Client: The target, a DUF3024 domain-containing protein from Halopseudomonas sabulinigri, ends in a glycine that sits right in the binding site, with no side chain to shield its backbone.

The target's sequence is: MAFSEFEIKQIERAAAAFLEVRRPPAGVRHQVDLQVRINEQSIEVIELRPHHSDLSKAVESPTAKAEYVDQGQGWRVYWMPSDLEWHVYEPQPEVQSIEAFFTLVNADENACFFG

The starting design, a 71-residue minibinder, is: MSELLEYLYERFERVKEIFEKTGDPEIIEMSKDRAYRAFSQREDVFKDEGSDSDKYKEFLEAFKEFFARFL

The two are predicted to dock like this:
């Protein structure tokens, strides 16, 4: 299921506001940066750094995901622990809006997204 | 200290704050696991020899030692 054009614009606005607050300082961004990826049914927050042997390549480190839940009319929240698999974020497994997702990830009160 | 190392020190200090404030063992285990992932991902970035690399290695050892307090 793909997001509508209206939904994409809402997600892009929320993501831009989140990145305005959360991106590393400008002087660090060539070594580590942050982006938001919009997939068909999910939104991922991804940390990027350059590949050490080929600076034209990026190494991706996914850190948080919101998956849209049709019947729940909300978003399921995931984090990525050391096994490099998505796990439900048990402290707050669902949020009601994409804005709430980005607020949760920005706060990172349990050091699970940006450890 | 480089700007990258300062940024990483700030993130480490935040993790320490969480460990010191929470009494919930489930949260502690989650935070420990995420921090371990961060160690694995960042160690490759700083494998070069040098003062910044040496300081990063000291930082990682301090973090591992702090982390071990909660095993």
């Amino acid at each position: 299921m793909a997001f509508s054009e209206f939904e994409i614009k809402q997600i892009e606005r929320a993501a831009a506001a989140f990145l305005e607050v959360r991106r590393p300082p400008a002087g660090v961004r060539h070594q580590v940066d942050l982006q938001v990826r919009i997939n068909e049914q999910s939104i991922e927050v991804i940390e990027l750094r350059p590949h050490h042997s080929d600076l034209s390549k990026a190494v991706e480190s996914p850190t948080a995901k919101a998956e849209y839940v049709d019947q729940g009319q909300g978003w399921r929240v995931y984090w990525m622990p050391s096994d490099l698999e998505w796990h439900v974020y048990e402290p707050q497994p669902e949020v009601q809006s994409i804005e709430a997702f980005f607020t949760l990830v920005n706060a990172d009160e349990n050091a699970c997204f940006f450890g | 200290m480089s700007e990258l190392l300062e940024y990483l020190y700030e993130r480490f200090e935040r993790v320490k704050e969480i460990f010191e404030k929470t009494g919930d063992p489930e949260i502690i285990e989650m935070s420990k696991d995420r921090a371990y992932r961060a160690f694995s991902q960042r160690e490759d970035v700083f494998k070069d020899e040098g003062s910044d690399s040496d300081k990063y290695k000291e930082f990682l050892e301090a973090f591992k030692e702090f982390f071990a307090r909660f095993l």

How do they meet?

Consultant: Through the binder's first two helices, which cover that terminal Gly115 and the loops around it. All structures and binding outcomes here are computed estimates, and none has been measured. Each variant edits the binder and is compared with the reference, the best design so far.

Client: What about lysine in place of Glu3, which rests on the target's Gly27 and Val28, with phenylalanine in place of Tyr36, which has no steady contact?

Consultant: Predicted binding is about the same, so the reference stays. Lys3 only grazes those two residues, and Phe36 finds no partner. Neither the acid nor the hydroxyl seems essential.

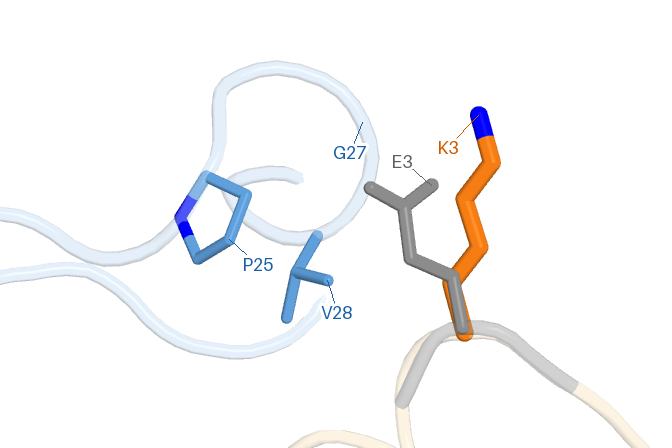
Lysine (orange) in place of Glu3 (gray), near the target's Pro25, Gly27 and Val28 (blue). These views use one predicted model apiece and draw its polar contacts as dashes; a bond that most other predictions lack is treated as absent in the text.

Client: Leucine in place of Arg11, with methionine in place of Ile18? Arg11 has a salt bridge to the target's Glu47 and touches Phe114; Ile18 lies against target residues 109 to 111.

Consultant: Predicted affinity holds level, and neither edit is kept. Leu11 touches the target's Gly115, while Met18 retains Asn110 and Ala111. The salt bridge is gone, perhaps offset by new packing nearby.

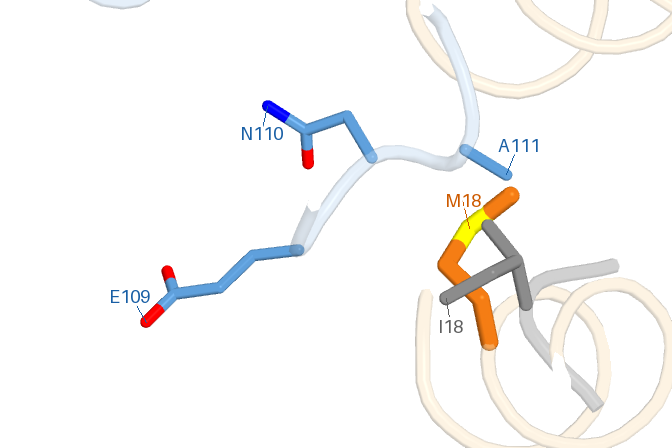
Methionine in place of Ile18, with the target's Glu109, Asn110 and Ala111.

Client: Tyrosine in place of Leu8 and proline in place of Asp54, in the third helix? Neither old residue has a steady target contact.

Consultant: That is a predicted gain, and both edits enter the reference. Tyr8 brushes the target's Val32, Glu47 and Arg49, while Pro54 makes no lasting contact. Such light touches explain little, and neither edit can be credited alone.

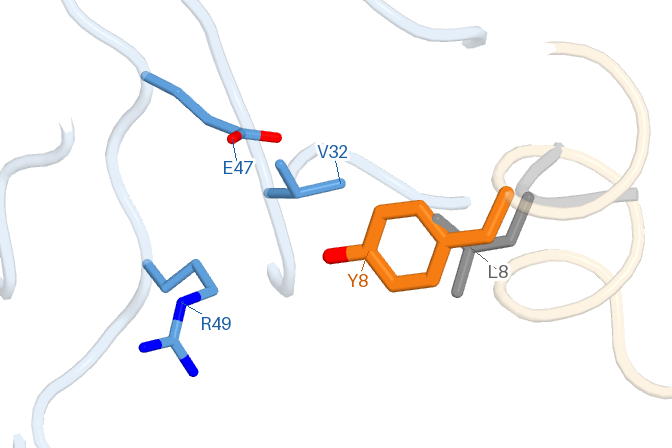
Tyrosine in place of Leu8, with the target's Val32, Glu47 and Arg49.

Client: Lysine in place of Tyr7, whose ring lies against the target's Pro24, Pro25 and Val32?

Consultant: Predicted binding is weaker. Lys7 holds on to nothing, and the binder's Glu3 and Leu4 lose contacts too. The ring probably anchors this end of the first helix on a nonpolar patch that suits a flexible, charged chain poorly.

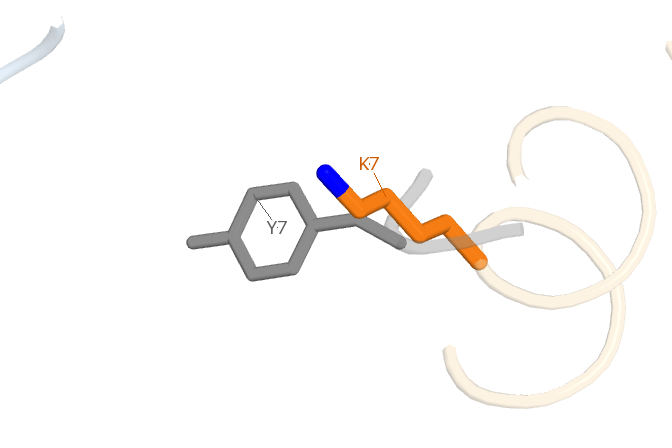
Lysine in place of Tyr7, with the old binder overlaid on the new pose.

Client: Lysine in place of Ile18, now touching the target's Asn110, with glutamate in place of Asp44, which has no steady partner?

Consultant: Predicted affinity rises, and both are carried forward. Lys18 hydrogen-bonds to the target's backbone at Ala107 and Asp108, though it also nears the positive Arg22. Glu44 just reaches the target's Arg49. An amine plausibly suits that acidic loop, but either edit could be responsible.

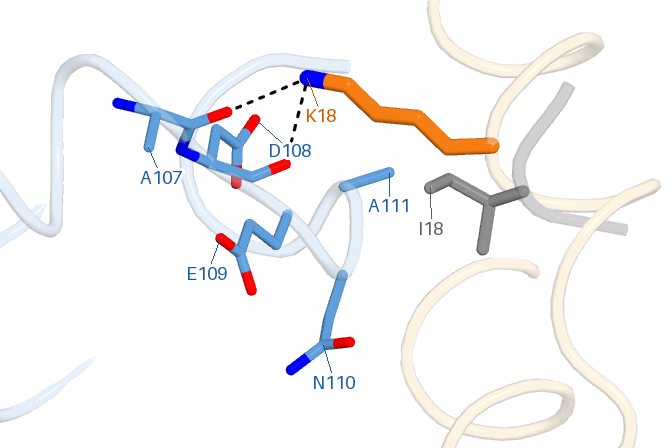
Lysine in place of Ile18, beside the target's loop from Ala107 to Ala111.

Client: Proline in place of Arg11 and threonine in place of Arg37? Arg11 engages the target's Glu47, Phe114 and Gly115. Arg37 hydrogen-bonds to the target's backbone at Pro62 and Met80 and lies along Met80, Ser82 and Leu84.

Consultant: The pair brings a large predicted loss. On the target, Pro11 keeps only Phe114, and Thr37 reaches only Ser82. Proline may distort the helix and threonine is much shorter than arginine, so both are suspects.

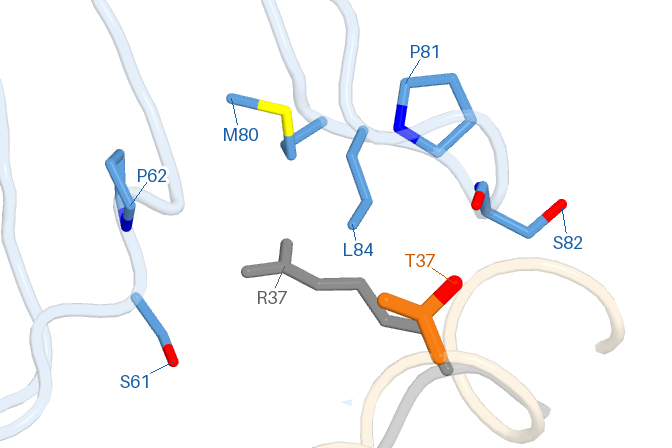
Threonine in place of Arg37, near the target's Pro62, Met80, Ser82 and Leu84.

Client: And glutamine in place of Arg37 by itself, starting from those same contacts?

Consultant: It is predicted to diminish binding. Gln37 keeps the bond to the target's Met80 and touches Ser82, but misses Pro62 and Leu84. The binder's Arg34 also loses its backbone bonds. Spanning both target loops seems to take arginine's length and multiple hydrogen-bond donors.

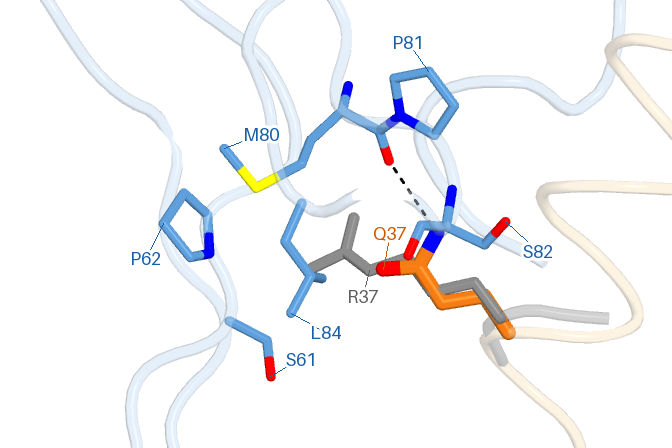
Glutamine in place of Arg37, near the target's Pro62, Met80, Ser82 and Leu84.

Client: Tyrosine in place of Phe12, with glutamine in place of Arg34? Phe12 has no steady target contact; Arg34 hydrogen-bonds to the target's backbone at Cys112 and Phe113 and touches Gly115.

Consultant: Predicted binding is far weaker, and the complex is too uncertain for its contacts to be read. Losing Arg34's bonds is a plausible cause, but the added hydroxyl on Tyr12 could also disturb the binder's fold.

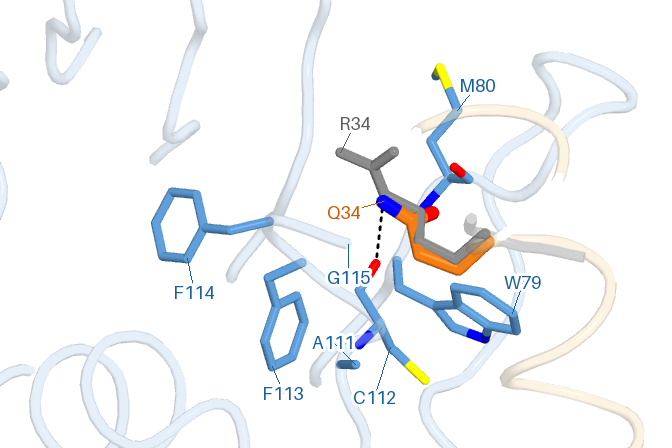
Glutamine in place of Arg34, with the target's Trp79, Met80 and Ala111 through Gly115.

Client: Leucine in place of Asp48, which leans on the target's His52?

Consultant: The prediction hardly moves, and the reference stands. Leu48 touches the target's Pro50 as well as His52, but this extra nonpolar contact apparently buys little.

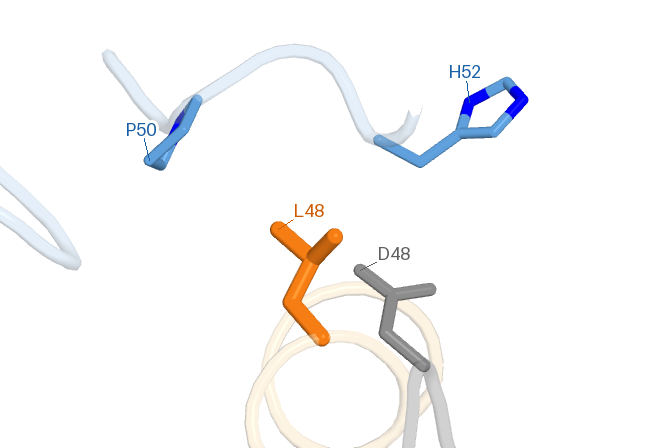
Leucine in place of Asp48, near the target's Pro50 and His52, with the old binder overlaid on the new pose.

Client: Methionine in place of Arg42, which hydrogen-bonds to the backbone of the target's Gly115?

Consultant: Predicted affinity falls sharply. Met42 has no stable contact with the target. A chain's free end carries a negative charge, so it likely favors a positive hydrogen-bond donor, which methionine cannot supply.

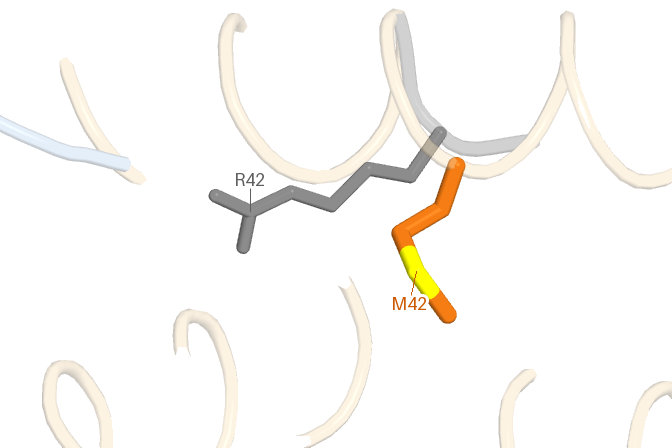
Methionine in place of Arg42, with the old binder overlaid on the new pose.

Client: Tyrosine in place of Arg11, which pairs with the target's Glu47, touches Phe114 and bonds to Gly115?

Consultant: The result is a large predicted loss. Tyr11 sits against the target's Phe114 and Gly115 without either polar link, and the binder's Arg42 takes up Glu47. Since leucine was tolerated here alongside Met18, lost charge may not be the whole story; the rigid ring may also fit badly.

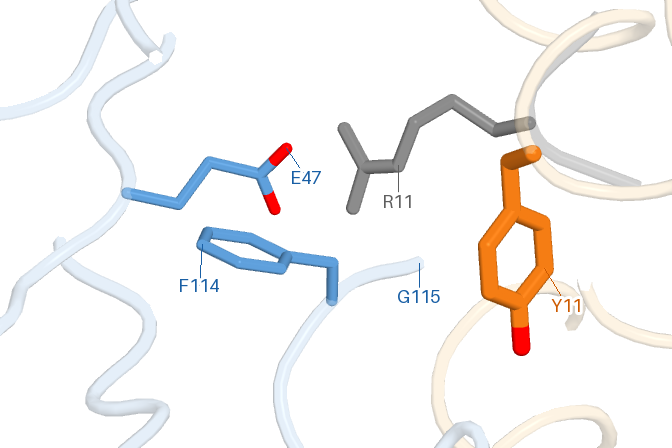
Tyrosine in place of Arg11, with the target's Glu47, Phe114 and Gly115.

Client: What about isoleucine in place of Arg42, that other partner of the target's Gly115?

Consultant: Predicted binding is weaker, though by less than with methionine. Ile42 also finds no steady partner. Both results suggest that a nonpolar side chain cannot stand in for the bond to the terminus.

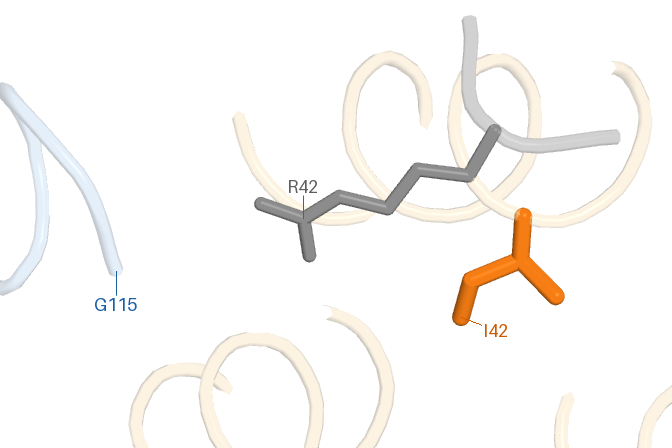
Isoleucine in place of Arg42, with the target's Gly115.

Client: Tyrosine in place of Asp48, next to the target's His52?

Consultant: This edit is predicted to boost binding and joins the reference. Tyr48 lies against His52, and the binder's Tyr36 and Gln41 gain contacts with the target's Ser82 and Arg49. As leucine made no difference, a flat ring may suit the histidine better than nonpolar bulk alone.

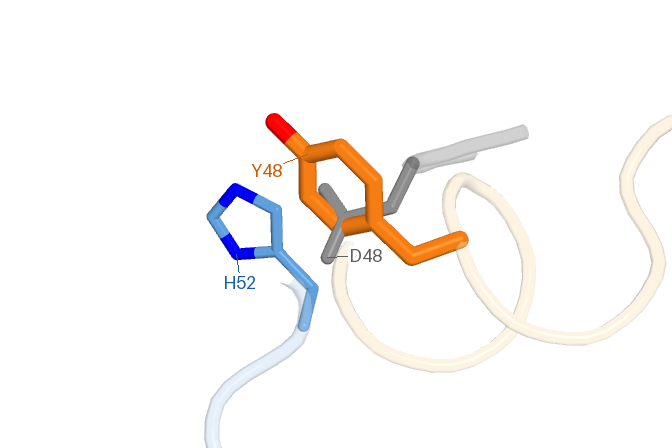
Tyrosine in place of Asp48, with the target's His52.

Client: Lysine in place of Arg34, with glutamine in place of Arg37? The arginines bond to the target's backbone, the first at Cys112 and Phe113, the second at Pro62 and Met80.

Consultant: Predicted affinity falls. Lys34 touches the target's Trp79 and Cys112 through Phe114, but its hydrogen bond moves to Met80. Gln37 again misses the target's Pro62 and Leu84. Glutamine alone already gave a predicted loss, so lysine's share is unclear.

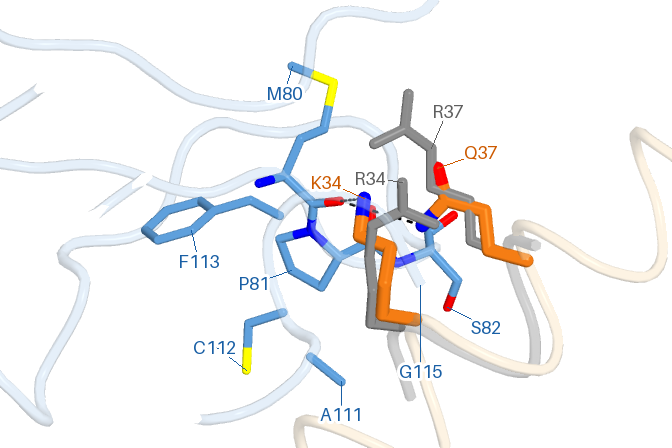
Lysine in place of Arg34 and glutamine in place of Arg37, near the target's Met80, Ser82, Cys112 and Phe113.

Client: Alanine in place of Glu3, which sits on the target's Gly27 and Val28?

Consultant: Predicted binding is essentially unchanged, so Glu3 stays. Ala3 merely skims Val28. Taken with the lysine variant, this suggests an edge position that contributes little.

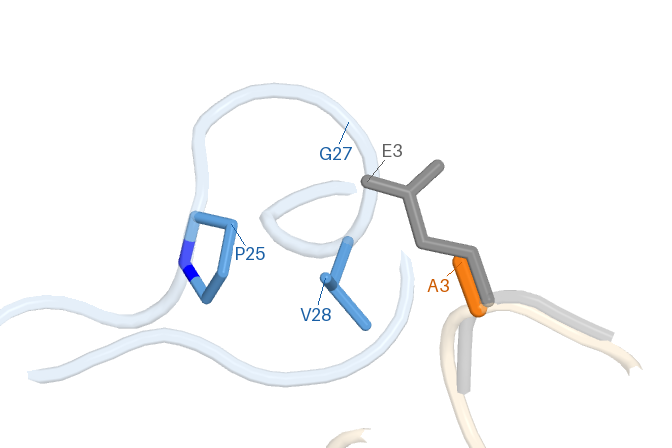
Alanine in place of Glu3, with the target's Pro25, Gly27 and Val28.

Client: Leucine in place of Glu49, which is in faint contact with the target's Gln31?

Consultant: There is no clear predicted gain or loss, and the edit is dropped. Leu49 meets Gln31 just as lightly, probably too lightly for its chemistry to matter.

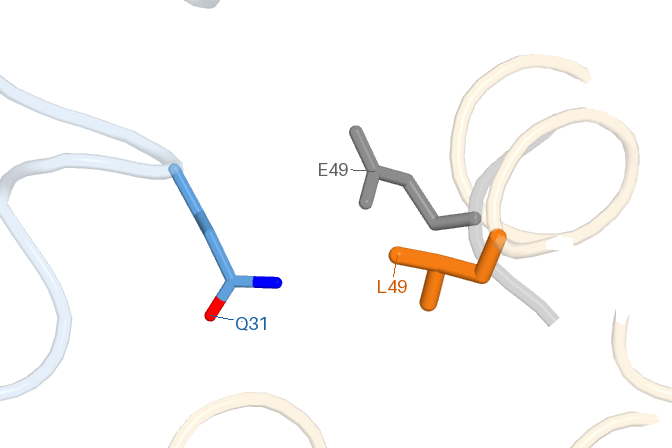
Leucine in place of Glu49, with the target's Gln31.

Client: Histidine in place of Ser31, which hydrogen-bonds to the backbone of the target's Asn110?

Consultant: That gives a predicted loss. His31 keeps the bond and adds packing against Asn110, so its own contacts don't explain the result. The binder's Lys18 does lose touch with the target's Glu109, perhaps because the ring nudges the loop.

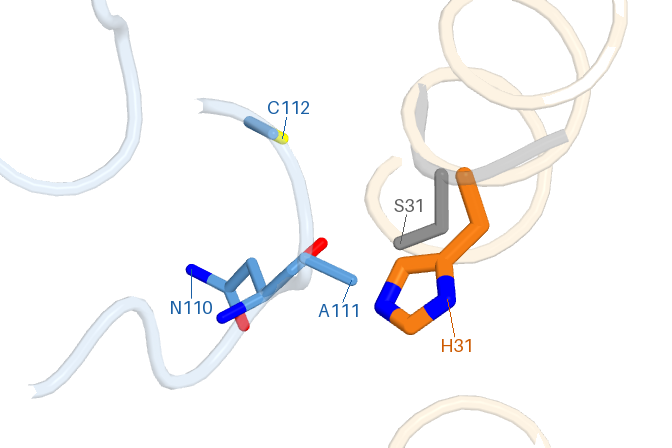
Histidine in place of Ser31, with the target's Asn110, Ala111 and Cys112.

Client: And isoleucine in place of Ser31, from that same bond to the target's Asn110?

Consultant: Predicted binding is stronger, and the edit is kept. Ile31 gives up the bond and nestles against the target's Asn110 and Ala111, while the binder's Lys18 trades its backbone bonds for a salt bridge to Glu109. Nonpolar fit seems to count for more here than the hydrogen bond.

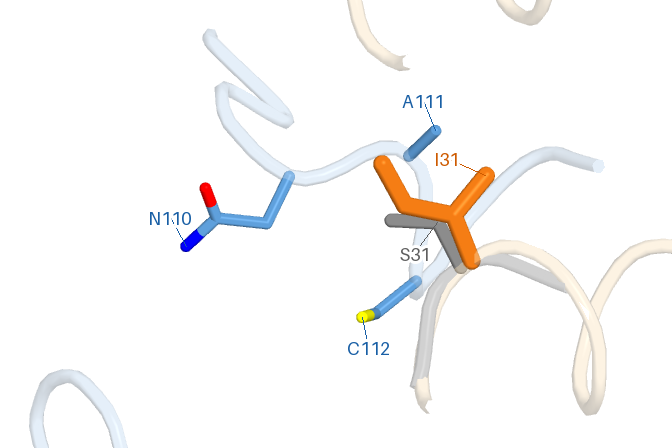
Isoleucine in place of Ser31, with the target's Asn110, Ala111 and Cys112.

Client: Which design comes out best overall?

Consultant: That last variant, carrying Tyr8, Lys18, Ile31, Glu44, Tyr48 and Pro54. Its modelled interface is confident, and its predicted binding is far stronger than the starting design's.

Its sequence is: MSELLEYYYERFERVKEKFEKTGDPEIIEMIKDRAYRAFSQREEVFKYEGSDSPKYKEFLEAFKEFFARFL

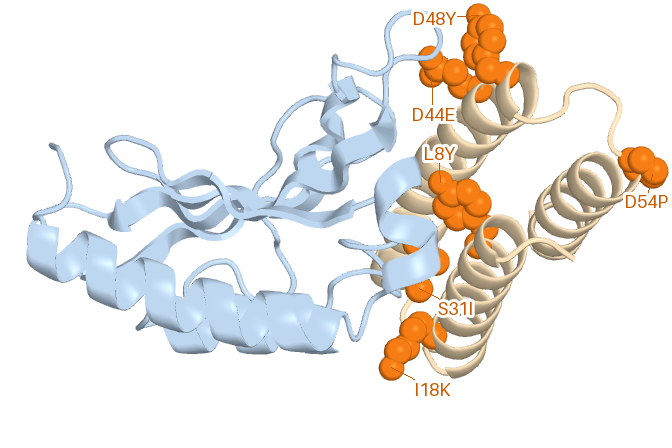
The final complex, with the target pale blue, the binder pale orange and side chains changed from the start as orange spheres.

Client: So what does this target want from a binder?

Consultant: The predictions favor arginines reaching its exposed backbone: binder Arg42 and Arg11 at the target's terminal Gly115, with Arg11 also pairing with Glu47, and Arg37 spanning Pro62 and Met80. Arg34, at the target's Cys112 and Phe113, looks worth keeping too, though it was never changed alone.

Around them, the predictions favor binder Tyr7 on the target's Pro24, Pro25 and Val32, Tyr48 on His52, and nonpolar Ile31 on Asn110 and Ala111. Binder Lys18 and Glu44 end up in salt bridges with the target's Glu109 and Arg49, but were only tested together. Binder positions 3 and 49 appear tolerant.

They argue against nonpolar residues at binder position 42, shorter side chains at 37, lysine at 7, histidine at 31, and tyrosine or probably proline at 11.